# Designing a minibinder for a cyanobacterial transposase domain

Our target is a transposase IS200-like domain-containing protein from Cyanophyceae.

Target sequence: MQKPKLKIFQRRLPHWELDGAVYFITFNTWEKLELSLEAREIVFNSCLFFDKNRYRIFVLVVMTNHVHLLIQPLLKSENEFWSLSNIMKSIKGYSAKQIPKVMKHLGTVWQDERYDRIIRNDEEFQQYWEYLRQNPVKAGLSSSPENYPFFWQLPE

Starting binder: DMAEEVVELIRRAYEHGIPLKTIINFAIDYIIENNHLSSEEIEELKKAFRKAKSVDELIEAVRELL

A model of the two together, with the target as the first chain:
């Protein structure tokens, strides 16, 4: 039987005063638009494209009508981190152009608003990490987190 | 340096397993959104990047044009 504390031990919150804050983010499709497999892949790749450039991803999951991220903005300049607004624009921009084409969808893809929350300690970091990891299983999209194609987590 | 920034983005995208065709499209979009390019420059960019058959060829095209 595998003990959970080995995984918990390896997932510690970075020191945000030196490396920027870690955020839990959710953003949603407009009017609960259900993303096709191809559309979810586009969103998934959009999130990963700027990884380690504008932000560091810890966990990413693309659900049928919303996206969850656990991320840390990186420095844009000496004293300025990339803002969450700029990060959202980066992630949403390409997919907003492509999803209407691949889904034959007329209209808006993404809601403008997002939910975000600063992760304050190791316990929250581990809780949100596991929450995102289990999301596809709880939604019935996969039998395990590892089998869901639109789930990604930072390697150990 | 814009060229090396784009090269880094391409390399990291490849490491994530993003398909080359998708990386090409992201790189084109990124360069267009972050520069003031003429219609002629945009078509030259698209033509050059879409010819790439590998990440290395795409990186070479980036360094030649930027």
């Amino acid at each position: 039987m595998q003990k959970p504390k080995l995984k918990i031990f390896q997932r510690r919150l970075p020191h945000w005063e030196l490396d920027g804050a870690v955020y839990f983010i959710t953003f949603n499709t407009w009017e609960k638009l259900e993303l096709s497999l191809e559309a979810r892949e586009i969103v998934f790749n959009s999130c990963l494209f700027f990884d380690k450039n504008r932000y560091r991803i810890f966990v990413l999951v693309v659900m049928t009508n919303h996206v969850h991220l656990l991320i840390q903005p990186l420095l844009k300049s000496e004293n300025e981190f990339w803002s969450l607004s700029n990060i959202m624009k980066s992630i949403k921009g390409y997919s907003a152009k492509q999803i209407p084409k691949v889904m034959k969808h007329l209209g808006t893809v993404w809601q403008d608003e997002r939910y975000d929350r600063i992760i304050r300690n190791d316990e929250e970091f581990q809780q949100y990490w596991e929450y995102l990891r289990q999301n596809p299983v709880k939604a019935g999209l996969s039998s395990s987190p590892e089998n869901y194609p639109f789930f990604w987590q930072l390697p150990e | 340096d814009m060229a090396e920034e784009v090269v880094e983005l391409i390399r990291r995208a490849y490491e994530h397993g993003i398909p080359l065709k998708t990386i090409i499209n992201f790189a084109i979009d990124y360069i267009i959104e972050n520069n003031h390019l003429s219609s002629e420059e945009i078509e030259e960019l698209k033509k050059a990047f879409r010819k790439a058959k590998s990440v290395d060829e795409l990186i070479e095209a980036v360094r030649e044009l930027l």

Every structure and outcome here is computed, so we are comparing predicted interfaces and have no measured affinities.

## 1. H16Q

We begin with H16Q, in the binder's first helix, and it scores below the parent, our best design so far. His16 packs against the target's Leu48, Asp51 and Trp152 and hydrogen-bonds to Asp51. Glutamine keeps only the hydrogen bond, which suggests that the ring's packing matters too.

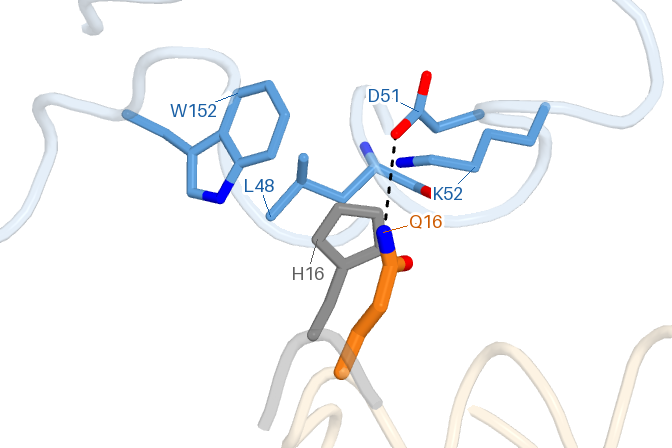
H16Q beside the target's Leu48, Asp51, Lys52 and Trp152, with the old side chain gray, the new one orange and target residues blue. Throughout, dashed lines are the polar contacts of just the one model drawn; the text goes by what most predictions agree on, which may be fewer bonds.

## 2. H16K

With H16K, predicted binding is reduced. Lysine still lies against the target's Leu48 and Asp51, but histidine's hydrogen bond and its contact with Trp152 are gone. A flexible chain seems a poor substitute for the ring.

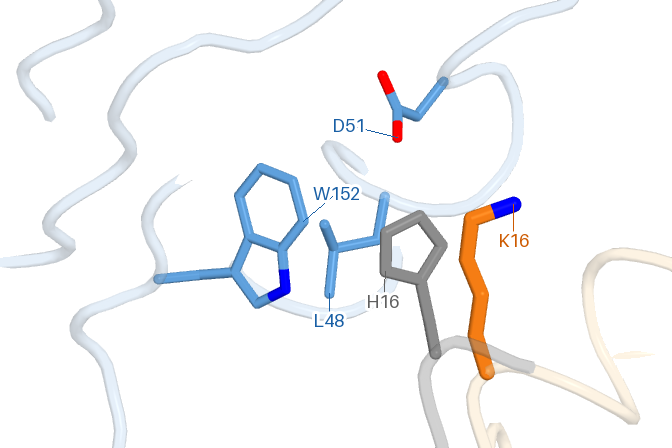
H16K with the target's Leu48, Asp51 and Trp152.

## 3. L9I and R12Y

Pairing L9I and R12Y in the first helix gives a variant that scores below the parent. Isoleucine meets the same target residues as leucine: Phe49, Phe50 and Asn53. Tyrosine rests on the target's Lys52 but lacks arginine's hydrogen bond to that backbone. Either mutation could be responsible.

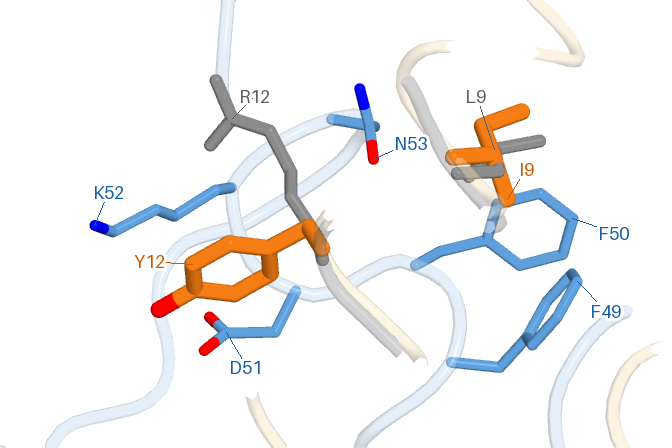
L9I and R12Y near the target's Phe49, Phe50, Lys52 and Asn53.

## 4. L9Q, R12K and N25R

Together, L9Q, R12K and N25R score far below the parent, and the binder cannot be placed reliably. Glutamine brings a polar group where Leu9 met the target's Phe49 and Phe50, a plausible cost. But Arg12, against the target's Lys52, and second-helix Asn25, against its Tyr94, change as well.

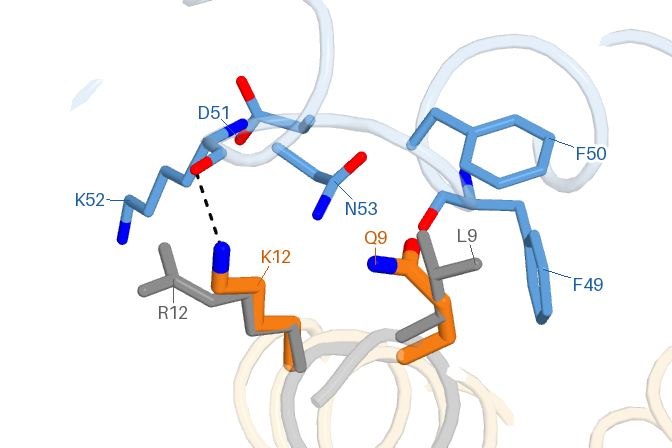
L9Q and R12K with the target's Phe49, Phe50, Lys52 and Asn53.

## 5. I18H and F26M

Predicted binding is greatly reduced by I18H with F26M. In the parent, Ile18, in the loop after the first helix, touches the target's Asn45 and Leu48, while second-helix Phe26 covers its Asn45, Ser46, Phe49 and Tyr94. Two hydrophobic contacts change at once, and the modelled complex is too uncertain to separate their effects.

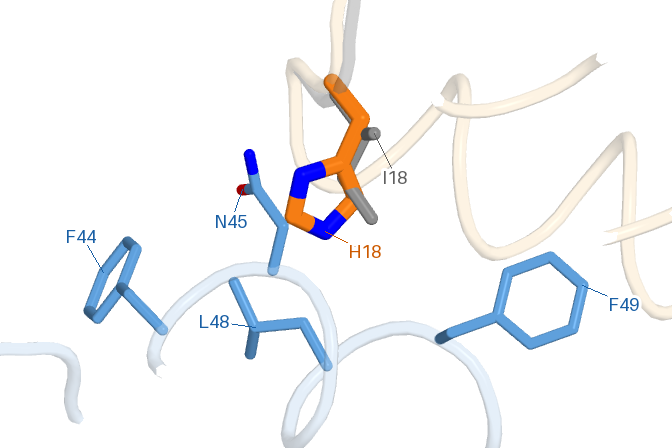
I18H, overlaid on the parent's pose, near the target's Asn45, Leu48 and Phe49.

## 6. R12E and P19L

The variant with R12E and P19L scores far below the parent and has no dependable binding position. Glutamate cannot donate arginine's hydrogen bond to the backbone of the target's Lys52. The binder's Pro19 only grazes the target's Asn45, though replacing it could alter the loop's shape.

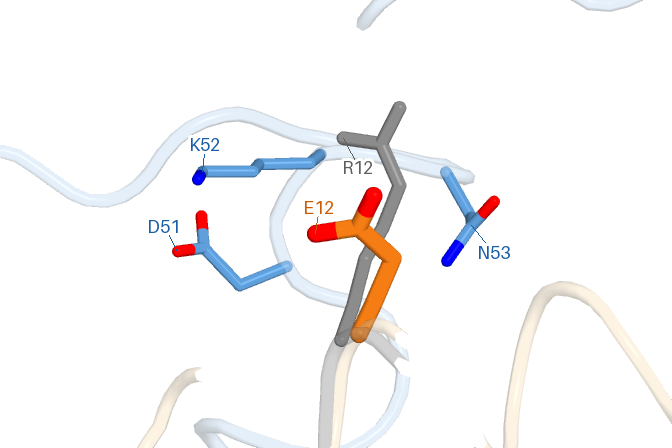
R12E beside the target's Asp51, Lys52 and Asn53.

## 7. L9F, I18V and D29K

Next come L9F, I18V and D29K, and predicted binding is sharply reduced. Binder position 9 grows, position 18 shrinks, and second-helix Asp29, which forms a salt bridge with the target's Lys97, reverses its charge. Repulsion is conceivable, but without a trustworthy pose we cannot check.

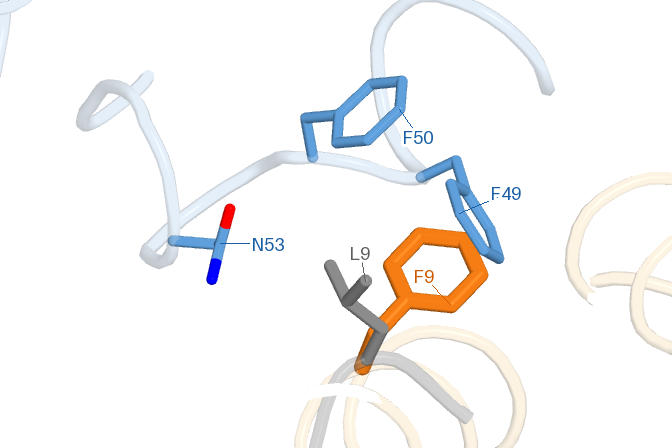
L9F, overlaid on the parent's pose, with the target's Phe49, Phe50 and Asn53.

## 8. H16K and D29F

H16K combined with D29F scores below the parent. This time Lys16 forms a salt bridge with the target's Asp51, though it again misses Trp152. Phe29 trades aspartate's salt bridge for packing on the target's Gly93, Tyr94 and Lys97. The new contacts apparently do not make up for those lost.

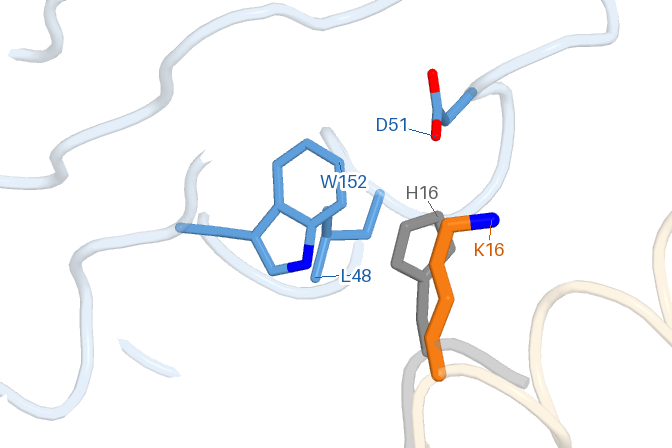
H16K with the target's Leu48, Asp51 and Trp152.

## 9. H16Y and I18F

With H16Y and I18F, the variant scores far below the parent, and its placement is uncertain. Both original side chains touch the target's Leu48, and both replacements are larger aromatics. Crowding is possible, but we cannot pin it on either.

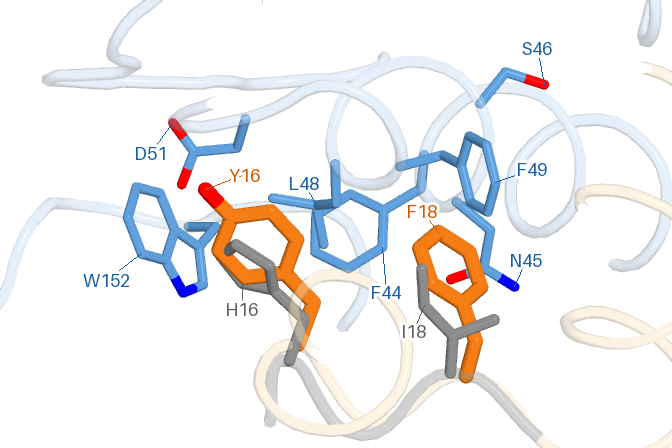
H16Y and I18F, overlaid on the parent's pose, around the target's Asn45, Leu48, Asp51 and Trp152.

## 10. I18N, F26L and Y30A

I18N, F26L and Y30A leave predicted binding much reduced, with no convincing pose. The loop residue turns polar, and two second-helix rings go, including Tyr30, which leaned on the target's Phe50. The combination may remove too much nonpolar surface.

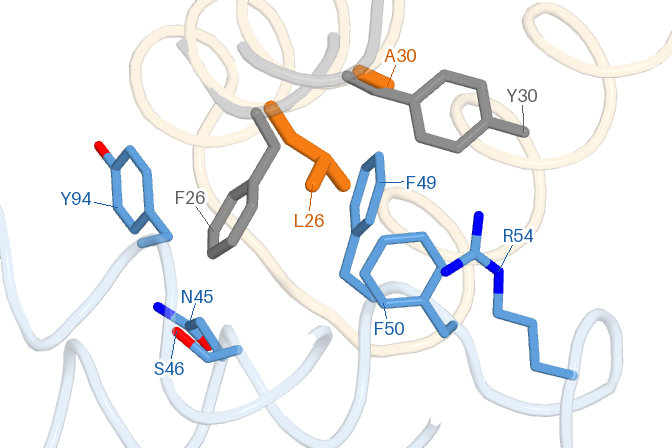
F26L and Y30A, overlaid on the parent's pose, near the target's Ser46, Phe49, Phe50 and Tyr94.

## 11. I18M

I18M alone scores far above the parent. Isoleucine touched the target's Asn45 and Leu48; methionine touches Asn45 and Phe49. Its longer, unbranched chain probably fits better against that aromatic ring. The binder's Thr22 also gains packing on the target's Asn45, and its Tyr30 gains a hydrogen bond to the target's Arg54. This variant becomes our parent.

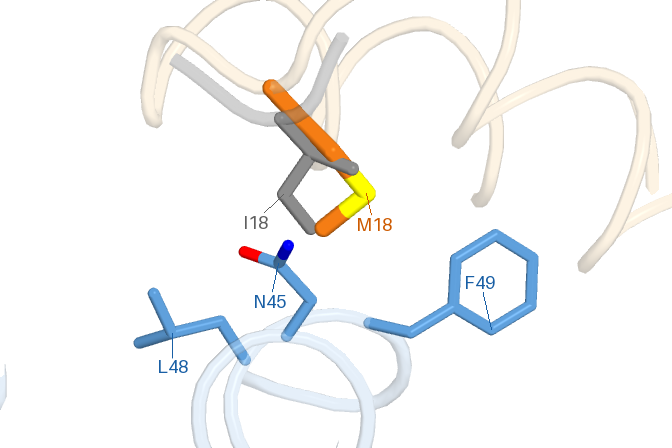
I18M among the target's Asn45, Leu48 and Phe49.

## 12. T22S, A27S and D29H

Predicted binding is reduced by T22S, A27S and D29H, all in the second helix. Serine lacks threonine's methyl group and only brushes the target's Asn45, while position 27 remains marginal to its Phe49. His29 lies against the target's Tyr94 and Lys97 without aspartate's salt bridge. The individual costs are unresolved.

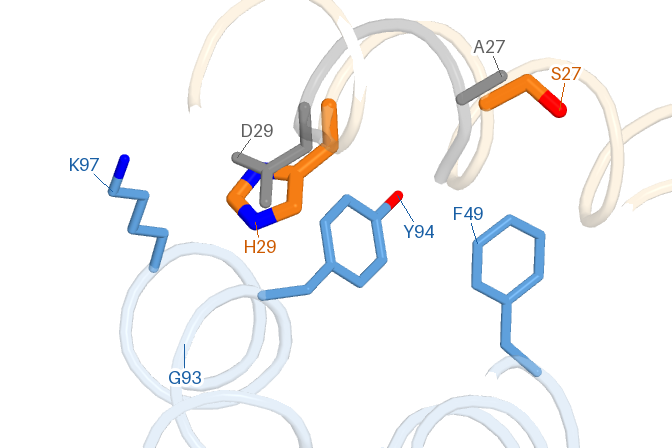
A27S and D29H with the target's Phe49, Gly93, Tyr94 and Lys97.

## 13. E5D, R12K and N25Q

E5D, R12K and N25Q score far below the parent. In the first helix, the shorter Asp5 loses a faint contact with the target's Asn53, and Lys12 sits on its Lys52 as arginine did. Gln25, like asparagine in this parent, hardly reaches the target's Tyr94. These small contact changes do not explain so large a drop.

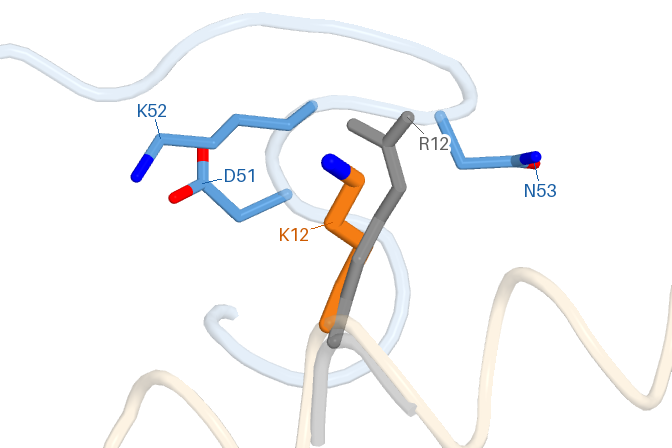
R12K beside the target's Asp51, Lys52 and Asn53.

## 14. A27K and D29Q

For A27K with D29Q, predicted binding is greatly reduced and no reliable pose emerges. Lysine puts a long, charged chain where alanine skimmed the target's Phe49, which may be hard to accommodate. Glutamine also removes the charge that paired with the target's Lys97.

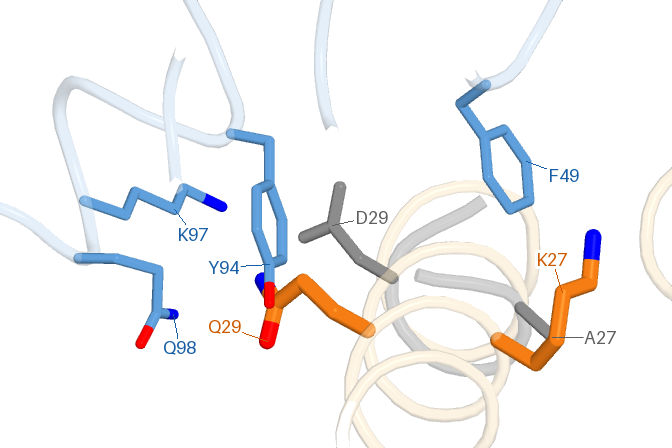
A27K and D29Q near the target's Phe49, Tyr94, Lys97 and Gln98.

## 15. H16W

On its own, H16W scores far below the parent. Tryptophan packs on the target's Phe44 and Leu48, giving up Trp152 and the hydrogen bond to Asp51. The double ring seems to gain nonpolar contact at the expense of a useful polar anchor.

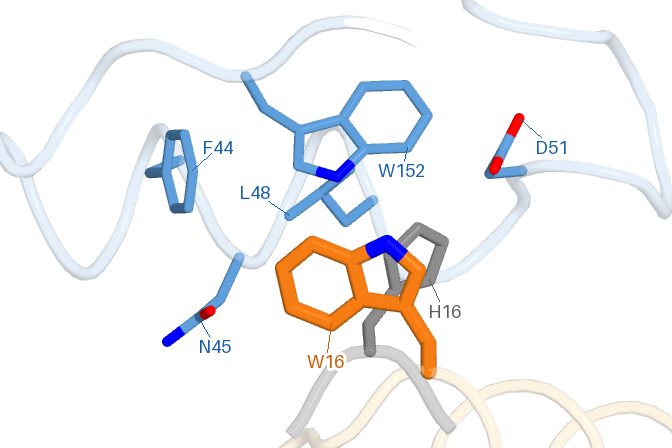
H16W with the target's Phe44, Leu48, Asp51 and Trp152.

## 16. L9V, R12S and F26Y

L9V, R12S and F26Y leave predicted binding sharply reduced. The smaller Val9 loses the target's Phe50. Ser12 leaves the target's Lys52 and hydrogen-bonds to its Asp51 backbone, while Tyr26 hydrogen-bonds to its Ser46 but loses Asn45. The binder's Glu15 gains a salt bridge to the target's Lys52 as Asp29 loses its own. Lost packing may outweigh the new hydrogen bonds.

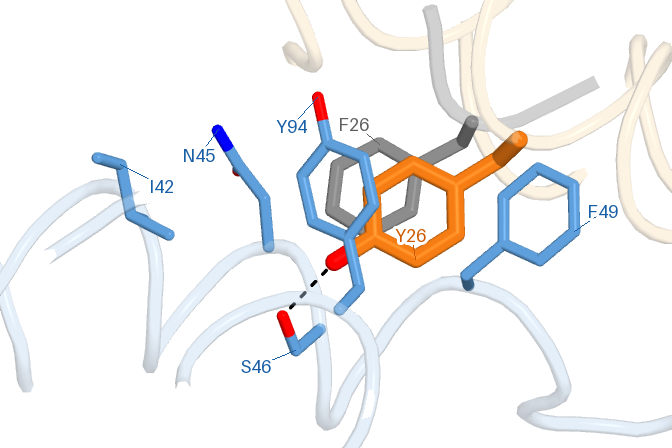
F26Y with the target's Asn45, Ser46, Phe49 and Tyr94.

## 17. F26L and D29H

With F26L and D29H, predicted binding is improved, and we carry both forward. Leucine drops the target's Ser46 but keeps Asn45, Phe49 and Tyr94. Histidine gives up the Lys97 salt bridge, stays against the target's Tyr94 and hydrogen-bonds to its backbone. The binder's Glu5 also gains a hydrogen bond to the target's Asn53.

Both mutations appeared earlier in variants that scored below their parents, so context matters. Perhaps the smaller leucine helps histidine settle.

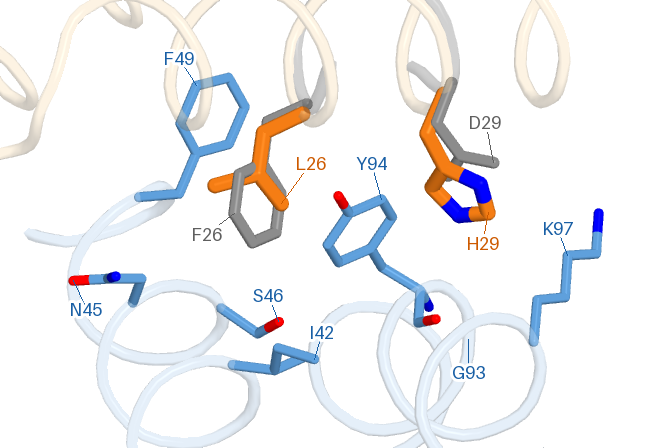
F26L and D29H near the target's Asn45, Phe49, Tyr94 and Lys97.

## 18. N25D

N25D leaves predicted binding essentially unchanged, so we keep Asn25. Both similarly shaped side chains rest on the target's Tyr94, and the added charge seems to matter little.

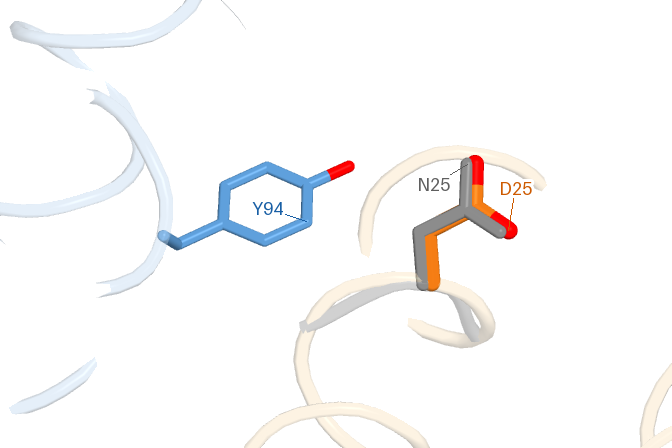
N25D against the target's Tyr94.

## 19. H16Y, P19S and Y30A

H16Y, P19S and Y30A score above the parent, and we keep all three. Tyr16 loses the target's Trp152, but packs on Leu48 and Asp51 and hydrogen-bonds to both Asp51 and Lys52. Neither proline nor serine at binder position 19 makes lasting target contact, and Ala30 still touches the target's Phe50.

Elsewhere, the binder's Arg12 gains a hydrogen bond to the target's Asp51 backbone, Met18 reaches its Leu48, and Leu26 reaches its Ser46. His29 loses its backbone bond to Tyr94. Tyrosine may fit better beside Met18 than it did beside Phe18, but its contribution is not isolated.

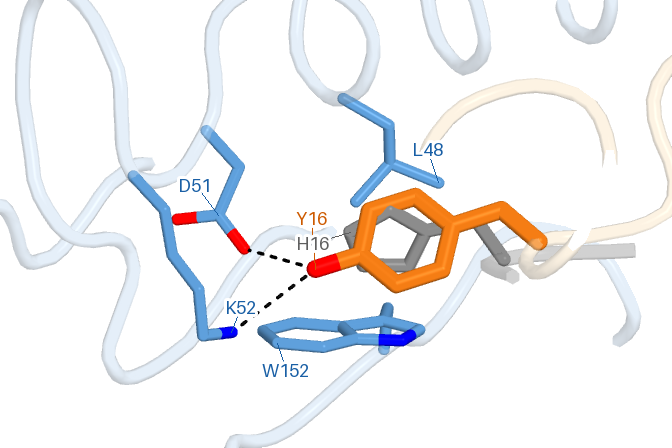
H16Y with the target's Leu48, Asp51, Lys52 and Trp152.

## The resulting design and what the target favors

This last variant is our best overall. It carries H16Y, I18M, P19S, F26L, D29H and Y30A, scores far above the starting binder, and has a confidently predicted interface.

Final binder: DMAEEVVELIRRAYEYGMSLKTIINLAIHAIIENNHLSSEEIEELKKAFRKAKSVDELIEAVRELL

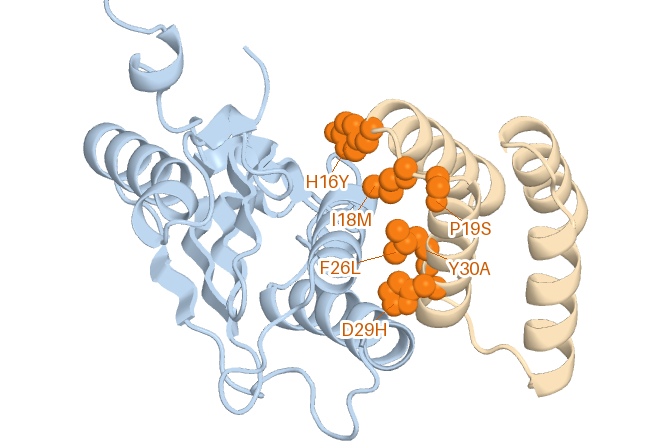
The final complex, with the target pale blue, the binder pale orange and side chains that differ from the start as orange spheres.

The predictions favor a nonpolar center over the target's Phe49, supplied by the binder's Leu9, Ala13, Met18 and Leu26. Flexible methionine at position 18 is the clearest single gain. Leu9 and Ala30 also cover the target's Phe50, while Thr22 meets its Asn45.

Around that center, they favor side chains that both pack and hydrogen-bond. Binder position 16 suits histidine or, in the final setting, tyrosine, against the target's Leu48 and Asp51. Arg12 engages the target's Asp51 and Lys52, and Glu5 its Asn53. In the final model, His29 packs on the target's Phe50 and Tyr94 and hydrogen-bonds to Ser90, while the binder's Glu33 pairs with the target's Arg54. A salt bridge to Lys97 appears dispensable, and binder position 25 accepts asparagine or aspartate.

The predictions argue against glutamine, lysine or tryptophan at position 16. They also advise caution in replacing Leu9 or Arg12, or making position 18 polar, although that evidence comes only from combined mutations.